# Mutating a minibinder against a bacterial ubiquinone biosynthesis O-methyltransferase

The binder covered a surface of the bacterial ubiquinone biosynthesis O-methyltransferase formed by a helix, the short loop after it and the following strand, together with part of another helix. All structures and mutational effects described here came from computation, not experiment.

Target sequence: MSRFTTSLPARYFEDQYARDPDPWNFATSAYEHAKYAATLAALSRDRYAAALEVGCSIGVLTEALAARCDDVLGLDLTELALQQARARCQGLGHVRFARAQVPDEWPDGSFDLILLSEVVYFLDPGDVQRLAARVRRSLRPNGEVLLVHWTGTTHYPLSGDAAAEHFIAATGPFLHPLRQIDTDDYRLDLLAAAQQHDGQP

Starting binder: MAKANYKFSEKVIEMRAEMFLETRAELAEKLEKNGGSDETKEKFERLAKKNDKAIAEFVEAARNNDQDRLAKVAKALAVQLELEDLV

Predicted structure:
């Protein structure tokens, strides 16, 4: 199967949600719920001050993550998905959502946890470099990044393994890989900020 | 800090090393084009030497799966950020 050679456009995702409010069954899939549990278990801390979730979709992982965080910002490029995420997380005053097409758009502020779950393989290698630059500017001292990627066959610009590998390589100046968990279906990669040298947050 | 439990693949080792070197080459070109002061050029050269040593240590430590050396070199690799800020 031929791969896309450039980052997937916003319309690709918009078309999915226009047909089906949960096209990947994030809310009901036993597989997805087990992966969310593994994602939360892979985190090195019990609590984070400010978390950014890139690619939050309909907010299922976001809702679970909120219990571990003082503040959570979820990003997705699809407003239809965000409408569901806001409804799901209603009553959680510390959870916010914003529409963003990463890496071209990125929120203000800084975070001690950045979660990249099932998003990096939608990007071409150049956009992975730009994503790494965005993460560098917004990651707090002693912050962490958690990668979660399905590793099966796709037509996306990168495989799950290639996405993780490109991101880990691109972030070498400021992130240190601490933990990798491989399953038959997905991988988790926990990265921590290297001790700060002059000039970066 | 959590103890590292990660093994670098040769592919990632090579990609990291290549990215450090390509970025530094781009920064050196930018510094030359912008006509930095003698002080800035001298600092860039000192940091570039530290950067070379950190990259070499990263490659060796990663290929040997030496987690203690990898933890130590992680801080040294951040010198790349100082090079970027200088230019």
């Amino acid at each position: 199967m031929s791969r896309f050679t450039t980052s997937l456009p916003a319309r690709y995702f918009e078309d999915q949600y226009a047909r089906d409010p949960d096209p990947w069954n994030f809310a009901t899939s036993a597989y997805e719920h087990a992966k969310y549990a593994a994602t939360l278990a892979a985190l090195s801390r019990d609590r984070y001050a400010a978390a950014l979730e890139v690619g939050c979709s309909i907010g299922v992982l976001t809702e679970a993550l909120a219990a571990r965080c003082d503040d959570v910002l979820g990003l997705d490029l699809t407003e239809l998905a965000l409408q569901q995420a806001r409804a799901r997380c209603q009553g959680l005053g510390h959870v916010r959502f914003a529409r963003a097409q990463v890496p071209d758009e990125w929120p203000d502020g800084s975070f001690d946890l950045i979660l990249l779950s099932e998003v990096v393989y939608f990007l071409d290698p150049g956009d992975v470099q730009r994503l790494a630059a965005r993460v560098r500017r917004s990651l707090r001292p002693n912050g962490e990044v958690l990668l979660v990627h399905w590793t099966g066959t796709t037509h996306y610009p990168l495989s799950g393994d290639a996405a993780a590998e490109h991101f880990i390589a691109a972030t070498g100046p400021f992130l240190h890989p601490l933990r990798q968990i491989d399953t038959d279906d997905y991988r988790l990669d926990l990265l921590a900020a290297a001790q700060q040298h002059d000039g970066q947050p | 800090m959590a103890k590292a439990n990660y093994k670098f693949s040769e592919k990632v080792i090579e990609m990291r090393a290549e990215m450090f070197l390509e970025t530094r080459a781009e920064l050196a070109e930018k510094l030359e084009k912008n006509g930095g002061s003698d002080e800035t050029k001298e600092k860039f050269e000192r940091l570039a030497k530290k950067n070379d040593k950190a990259i070499a240590e990263f490659v060796e430590a990663a290929r040997n799966n030496d987690q203690d050396r990898l933890a130590k070199v992680a801080k040294a690799l951040a010198v790349q950020l100082e090079l970027e800020d200088l230019v």

The binder's N-terminal loop lay along target strand L175–Q180, its first helix faced target helix E165–T171, and its third helix reached target P173 and R136. Each mutant was made from, and compared with, the best design so far, called the baseline. Mutations always refer to the binder.

## M15L

The predicted effect of M15L, in the first helix, was much stronger binding. Methionine had rested against target E165, H166 and A169. Leucine kept E165 and H166, while binder M19 lost touch with target Q129. Fewer contacts do not explain the gain, although a less flexible side chain may cost less to immobilize. M15L entered the baseline.

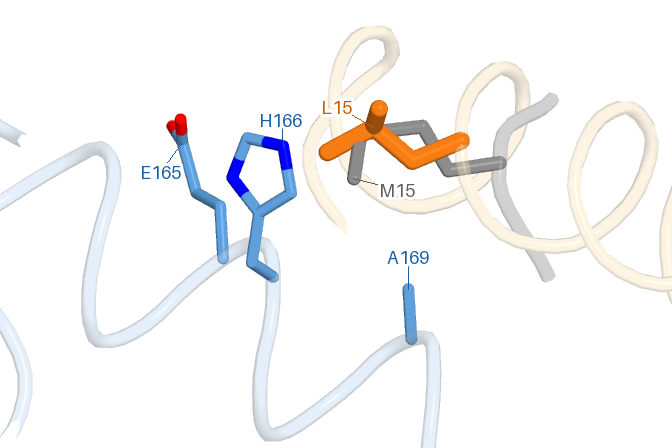
M15L beside target E165, H166 and A169, with the old side chain gray, the new one orange and target residues blue. In every panel, a dashed line is a polar contact in that particular model; only those that persist from model to model count as bonds in the text.

## Y6R

The Y6R mutant was predicted to lose much of its affinity. In the N-terminal loop, tyrosine had lain against target I168, P177, R179 and Q180, hydrogen-bonding to Q180. With arginine, no reliable complex was obtained, suggesting that a flexible, charged chain could not replace the broad ring.

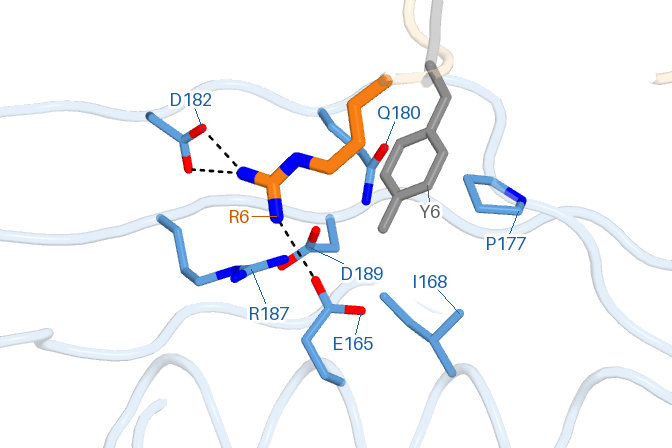
Y6R with target I168, P177, Q180 and surrounding residues.

## L77I

Engineered into the baseline, L77I greatly loosened modelled binding. This third-helix leucine had touched target G172, and the mutant could not be placed with confidence. Glycine leaves its backbone exposed to close approach, so even moving a branch in the side chain may have spoiled the fit.

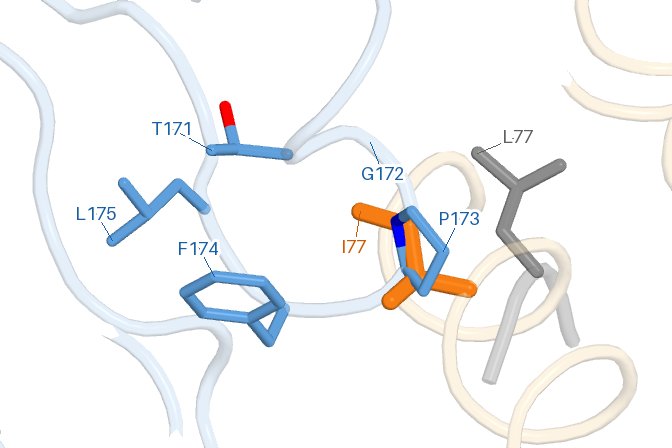
L77I laid onto the baseline pose, near target T171–L175.

## R16M

Mutant R16M behaved computationally as a severely compromised binder. From the first helix, arginine had hydrogen-bonded to the backbone of target I168 and leaned on A169 and G172. Methionine is long but cannot donate that bond, which may explain why no dependable binding mode emerged.

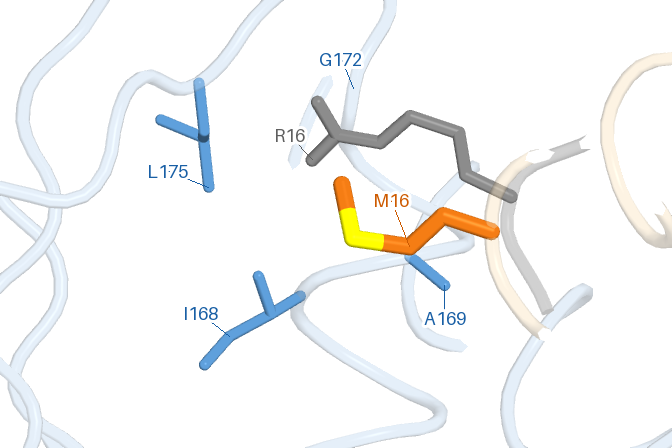
R16M laid onto the baseline pose, near target I168, A169, G172 and L175.

## R16I

The predicted effect of R16I was far weaker binding. The position of the binder again became uncertain. Isoleucine offered neither arginine's reach nor a donor for the target I168 backbone, so hydrophobic bulk alone appeared insufficient.

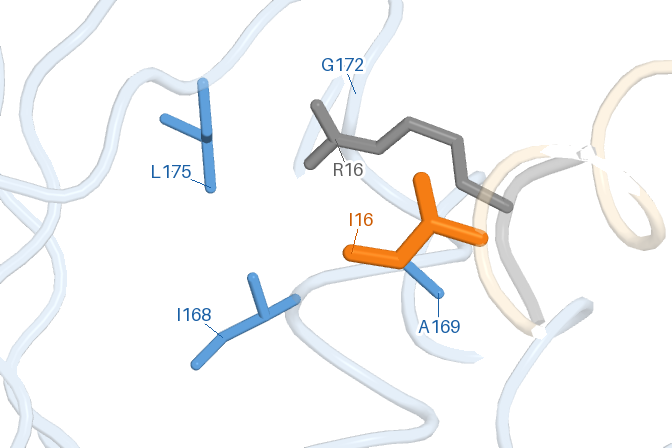
R16I laid onto the baseline pose, near target I168, A169, G172 and L175.

## N5D

The N5D mutant was expected to gain affinity. This loop asparagine had formed a backbone-to-backbone hydrogen bond with target L178, whereas aspartate only grazed that residue. The contacts therefore did not account for the improvement, though the new negative charge may have suited nearby target R179. N5D was carried forward.

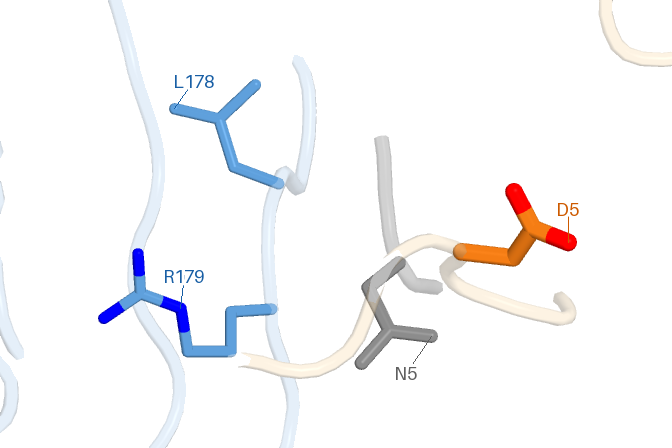
N5D beside target L178 and R179.

## Q67E

Introducing Q67E loosened predicted binding considerably. Neither residue at this third-helix position touched the target consistently, yet the binder shifted its pose. The added charge may have acted indirectly, but the contacts revealed no cause.

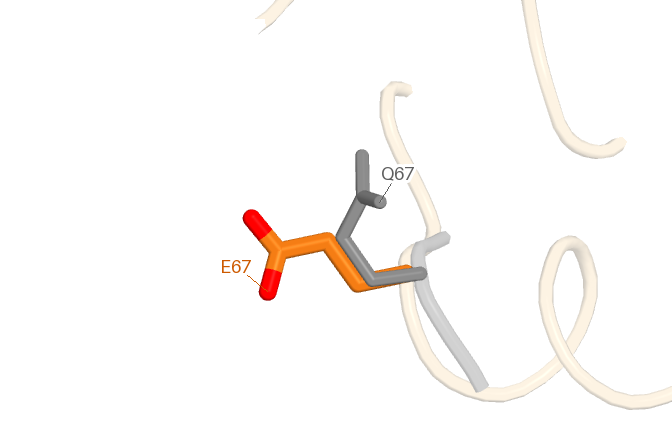
Q67E, with no target residue near enough to be drawn.

## L81F

Mutant L81F was modelled as a poorer binder. In the third helix, leucine had contacted target R136 and P173. Phenylalanine kept both and added F174, but the salt bridge from binder D85 to target R136 disappeared. The larger ring may have gained surface at the expense of a more useful charge pair.

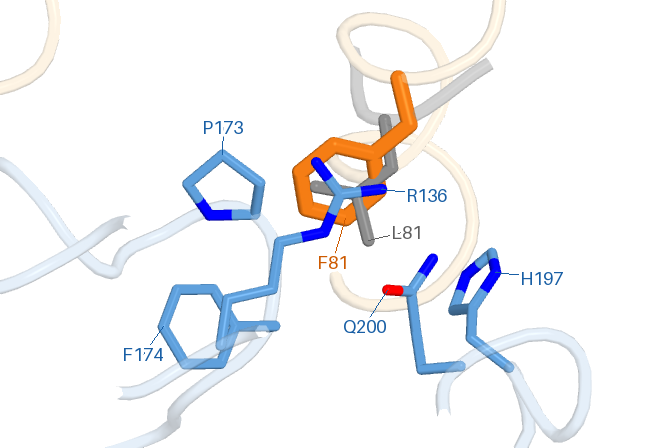
L81F with target R136, P173, F174 and surrounding residues.

## F20L

The computed effect of F20L was stronger binding. By this stage the first-helix phenylalanine had no persistent target contact, whereas leucine settled against target P173. Binder K11 gained a salt bridge to target E165, and L15 traded target E165 for A169. Meanwhile, binder V12 lost target A169 and binder Q80 lost P173. The smaller side chain may have let the helix seat better, and F20L joined the baseline.

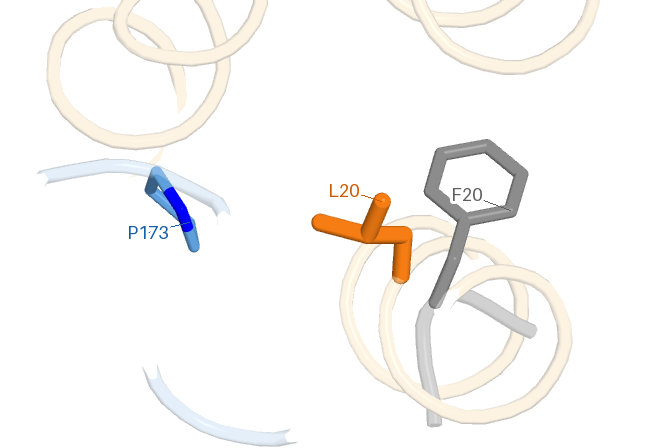
F20L beside target P173.

## Y6M

The Y6M mutant was expected to suffer a large loss of affinity. Tyrosine had still spanned target I168, P177, R179 and Q180, and methionine gave no trustworthy complex. Since charged and nonpolar replacements both fared badly, the ring's shape probably mattered.

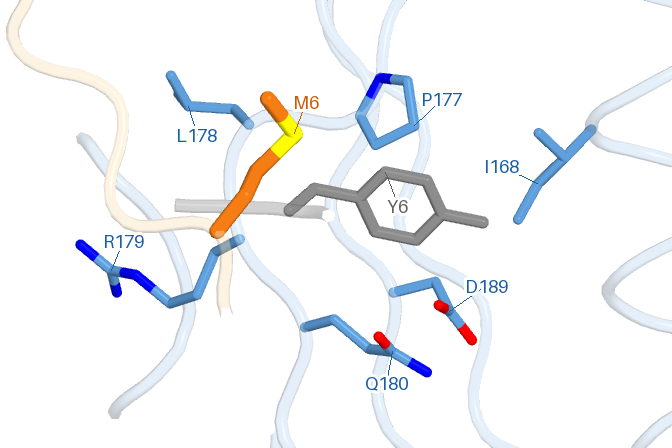
Y6M with target I168, P177–Q180 and D189.

## M1I

Placed in the baseline, M1I left predicted binding essentially unchanged. Neither side chain at the binder's N-terminus made lasting contact with the target, consistent with a position outside the interface. Methionine was retained.

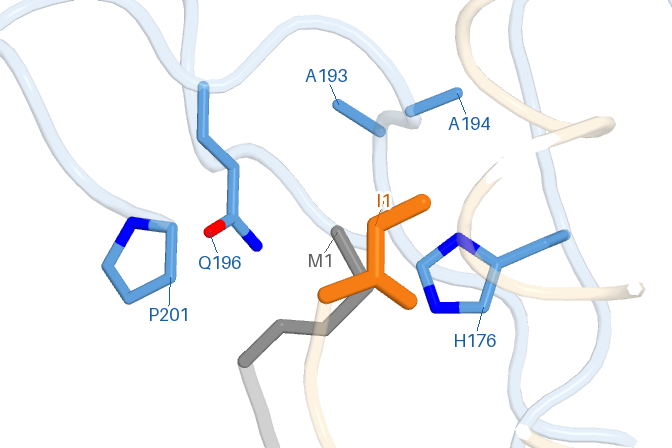
M1I with target H176, A193, A194, Q196 and P201.

## E84L

Mutant E84L was modelled as a much weaker binder. The third-helix glutamate had formed a salt bridge with target R136. Leucine cannot pair with that charge, which plausibly explains why the mutant had no well-defined placement.

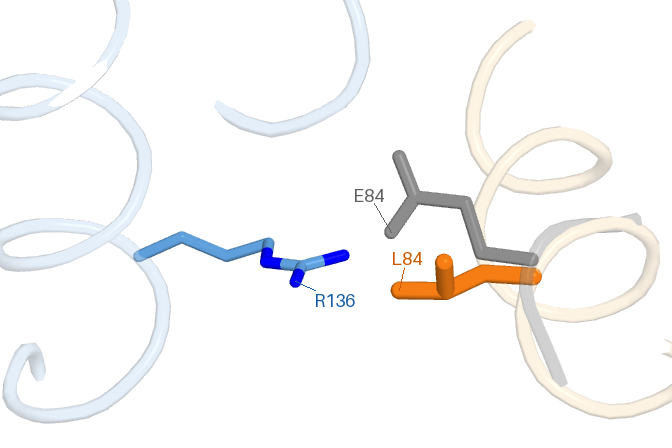
E84L laid onto the baseline pose, near target R136.

## M19V

The expected consequence of M19V was a steep fall in binding strength. Methionine had extended from the first helix over target A169 and A170; with valine, the bound arrangement was uncertain. Valine may have been too short to reach these small residues, and it also favors helices less.

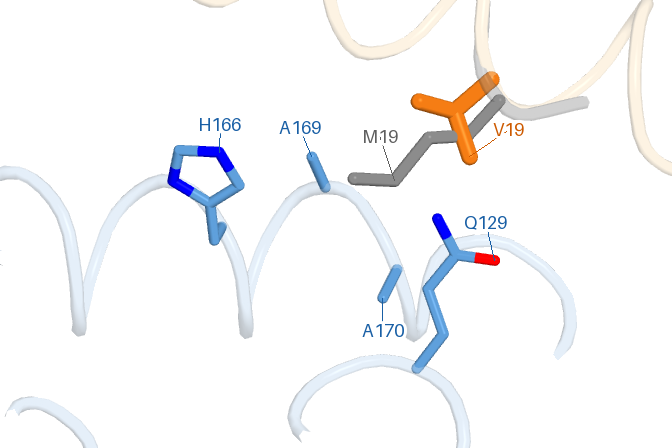
M19V laid onto the baseline pose, near target Q129, H166, A169 and A170.

## L77F

The L77F mutant was computed to lose affinity sharply. Phenylalanine touched target P173 in place of leucine's partner G172, and binder L81 lost its own contact with P173. The ring apparently displaced a neighbor instead of extending the interface.

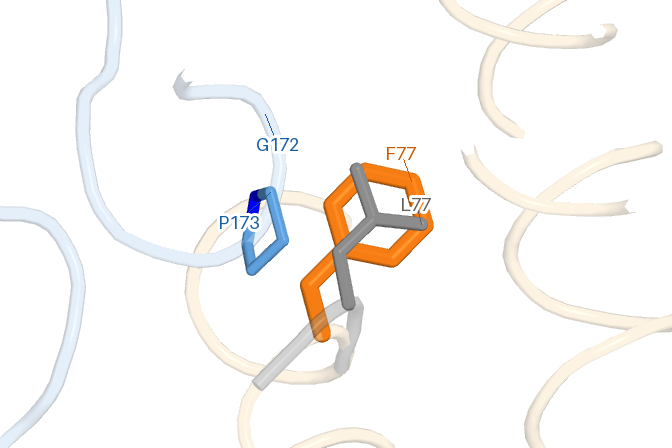
L77F beside target G172 and P173.

## L77V

Built into the baseline, L77V greatly weakened modelled binding. Valine only brushed target G172 and P173, and binder A74 lost contact with target H176. Smaller, larger and isomeric replacements had all fared badly, implying a need for leucine's particular shape.

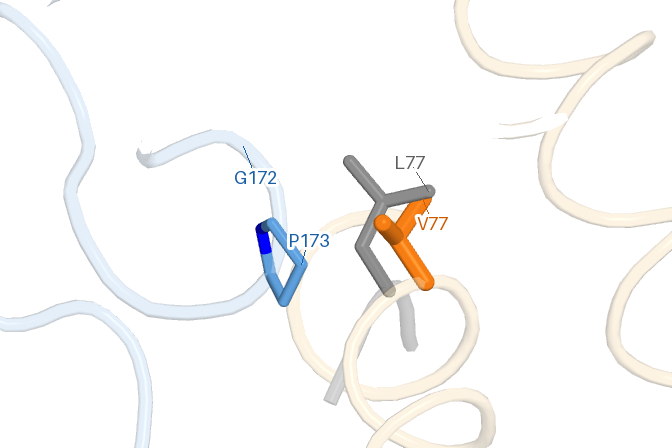
L77V beside target G172 and P173.

## R16W

Mutant R16W was predicted to be a far poorer binder. Tryptophan touched target A169 and hydrogen-bonded to its backbone, abandoning arginine's contacts with I168 and G172, and the pose shifted. Binder S9 gained a hydrogen bond to target E165, and V12 reached target I168 and A169. However, binder Y6 lost I168, K11 lost its E165 salt bridge, and M19 lost A169. As with methionine and isoleucine, arginine's reach to the I168 backbone seemed to be what was missing.

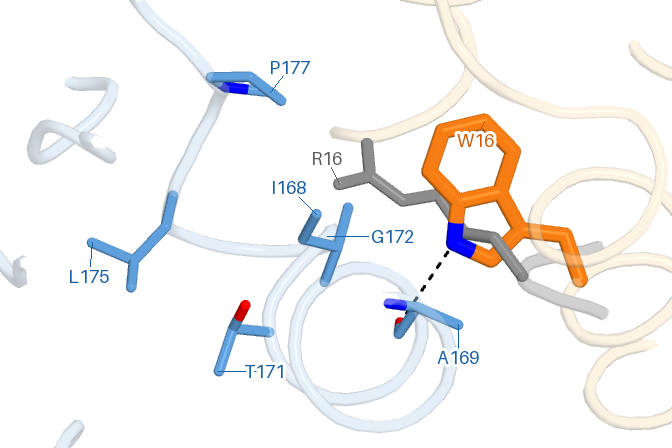
R16W with target I168, A169, G172 and surrounding residues.

## The resulting design

The best design combined M15L, N5D and F20L. It was predicted to bind far better than the starting binder, with a confidently modelled interface. In this model, binder D5 touched target R179 and also showed the backbone hydrogen bond to L178.

Final binder: MAKADYKFSEKVIELRAEMLLETRAELAEKLEKNGGSDETKEKFERLAKKNDKAIAEFVEAARNNDQDRLAKVAKALAVQLELEDLV

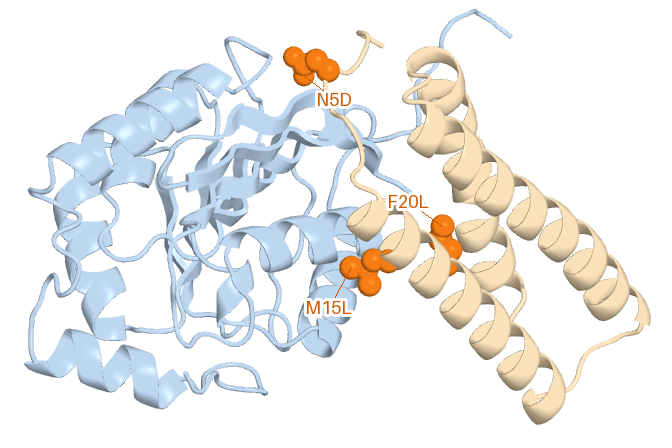
The final complex, with the target pale blue, the binder pale orange and the mutated side chains as orange spheres.

## What the target favors

Along the target strand, the predictions favored tyrosine at binder position 6, covering target I168, P177, R179 and Q180, and aspartate at position 5 beside R179. Against the target helix, they favored leucine at 15, a long methionine at 19, and arginine at 16 to hydrogen-bond with the I168 backbone. Around target G172 and P173, leucine was preferred at binder positions 20, 77 and 81. Target R136 called for an acidic partner, supplied by binder E84. Binder K11 paired with target E165, although it was never mutated.

The predictions argued against phenylalanine beside the target loop, β-branched residues at binder positions 16, 19 and 77, and removing the ring at 6, the arginine at 16 or the charge at 84. They also disfavored glutamate at 67, despite its distance from the target. Overall, close fit and well-placed polar groups appeared to matter more than added bulk.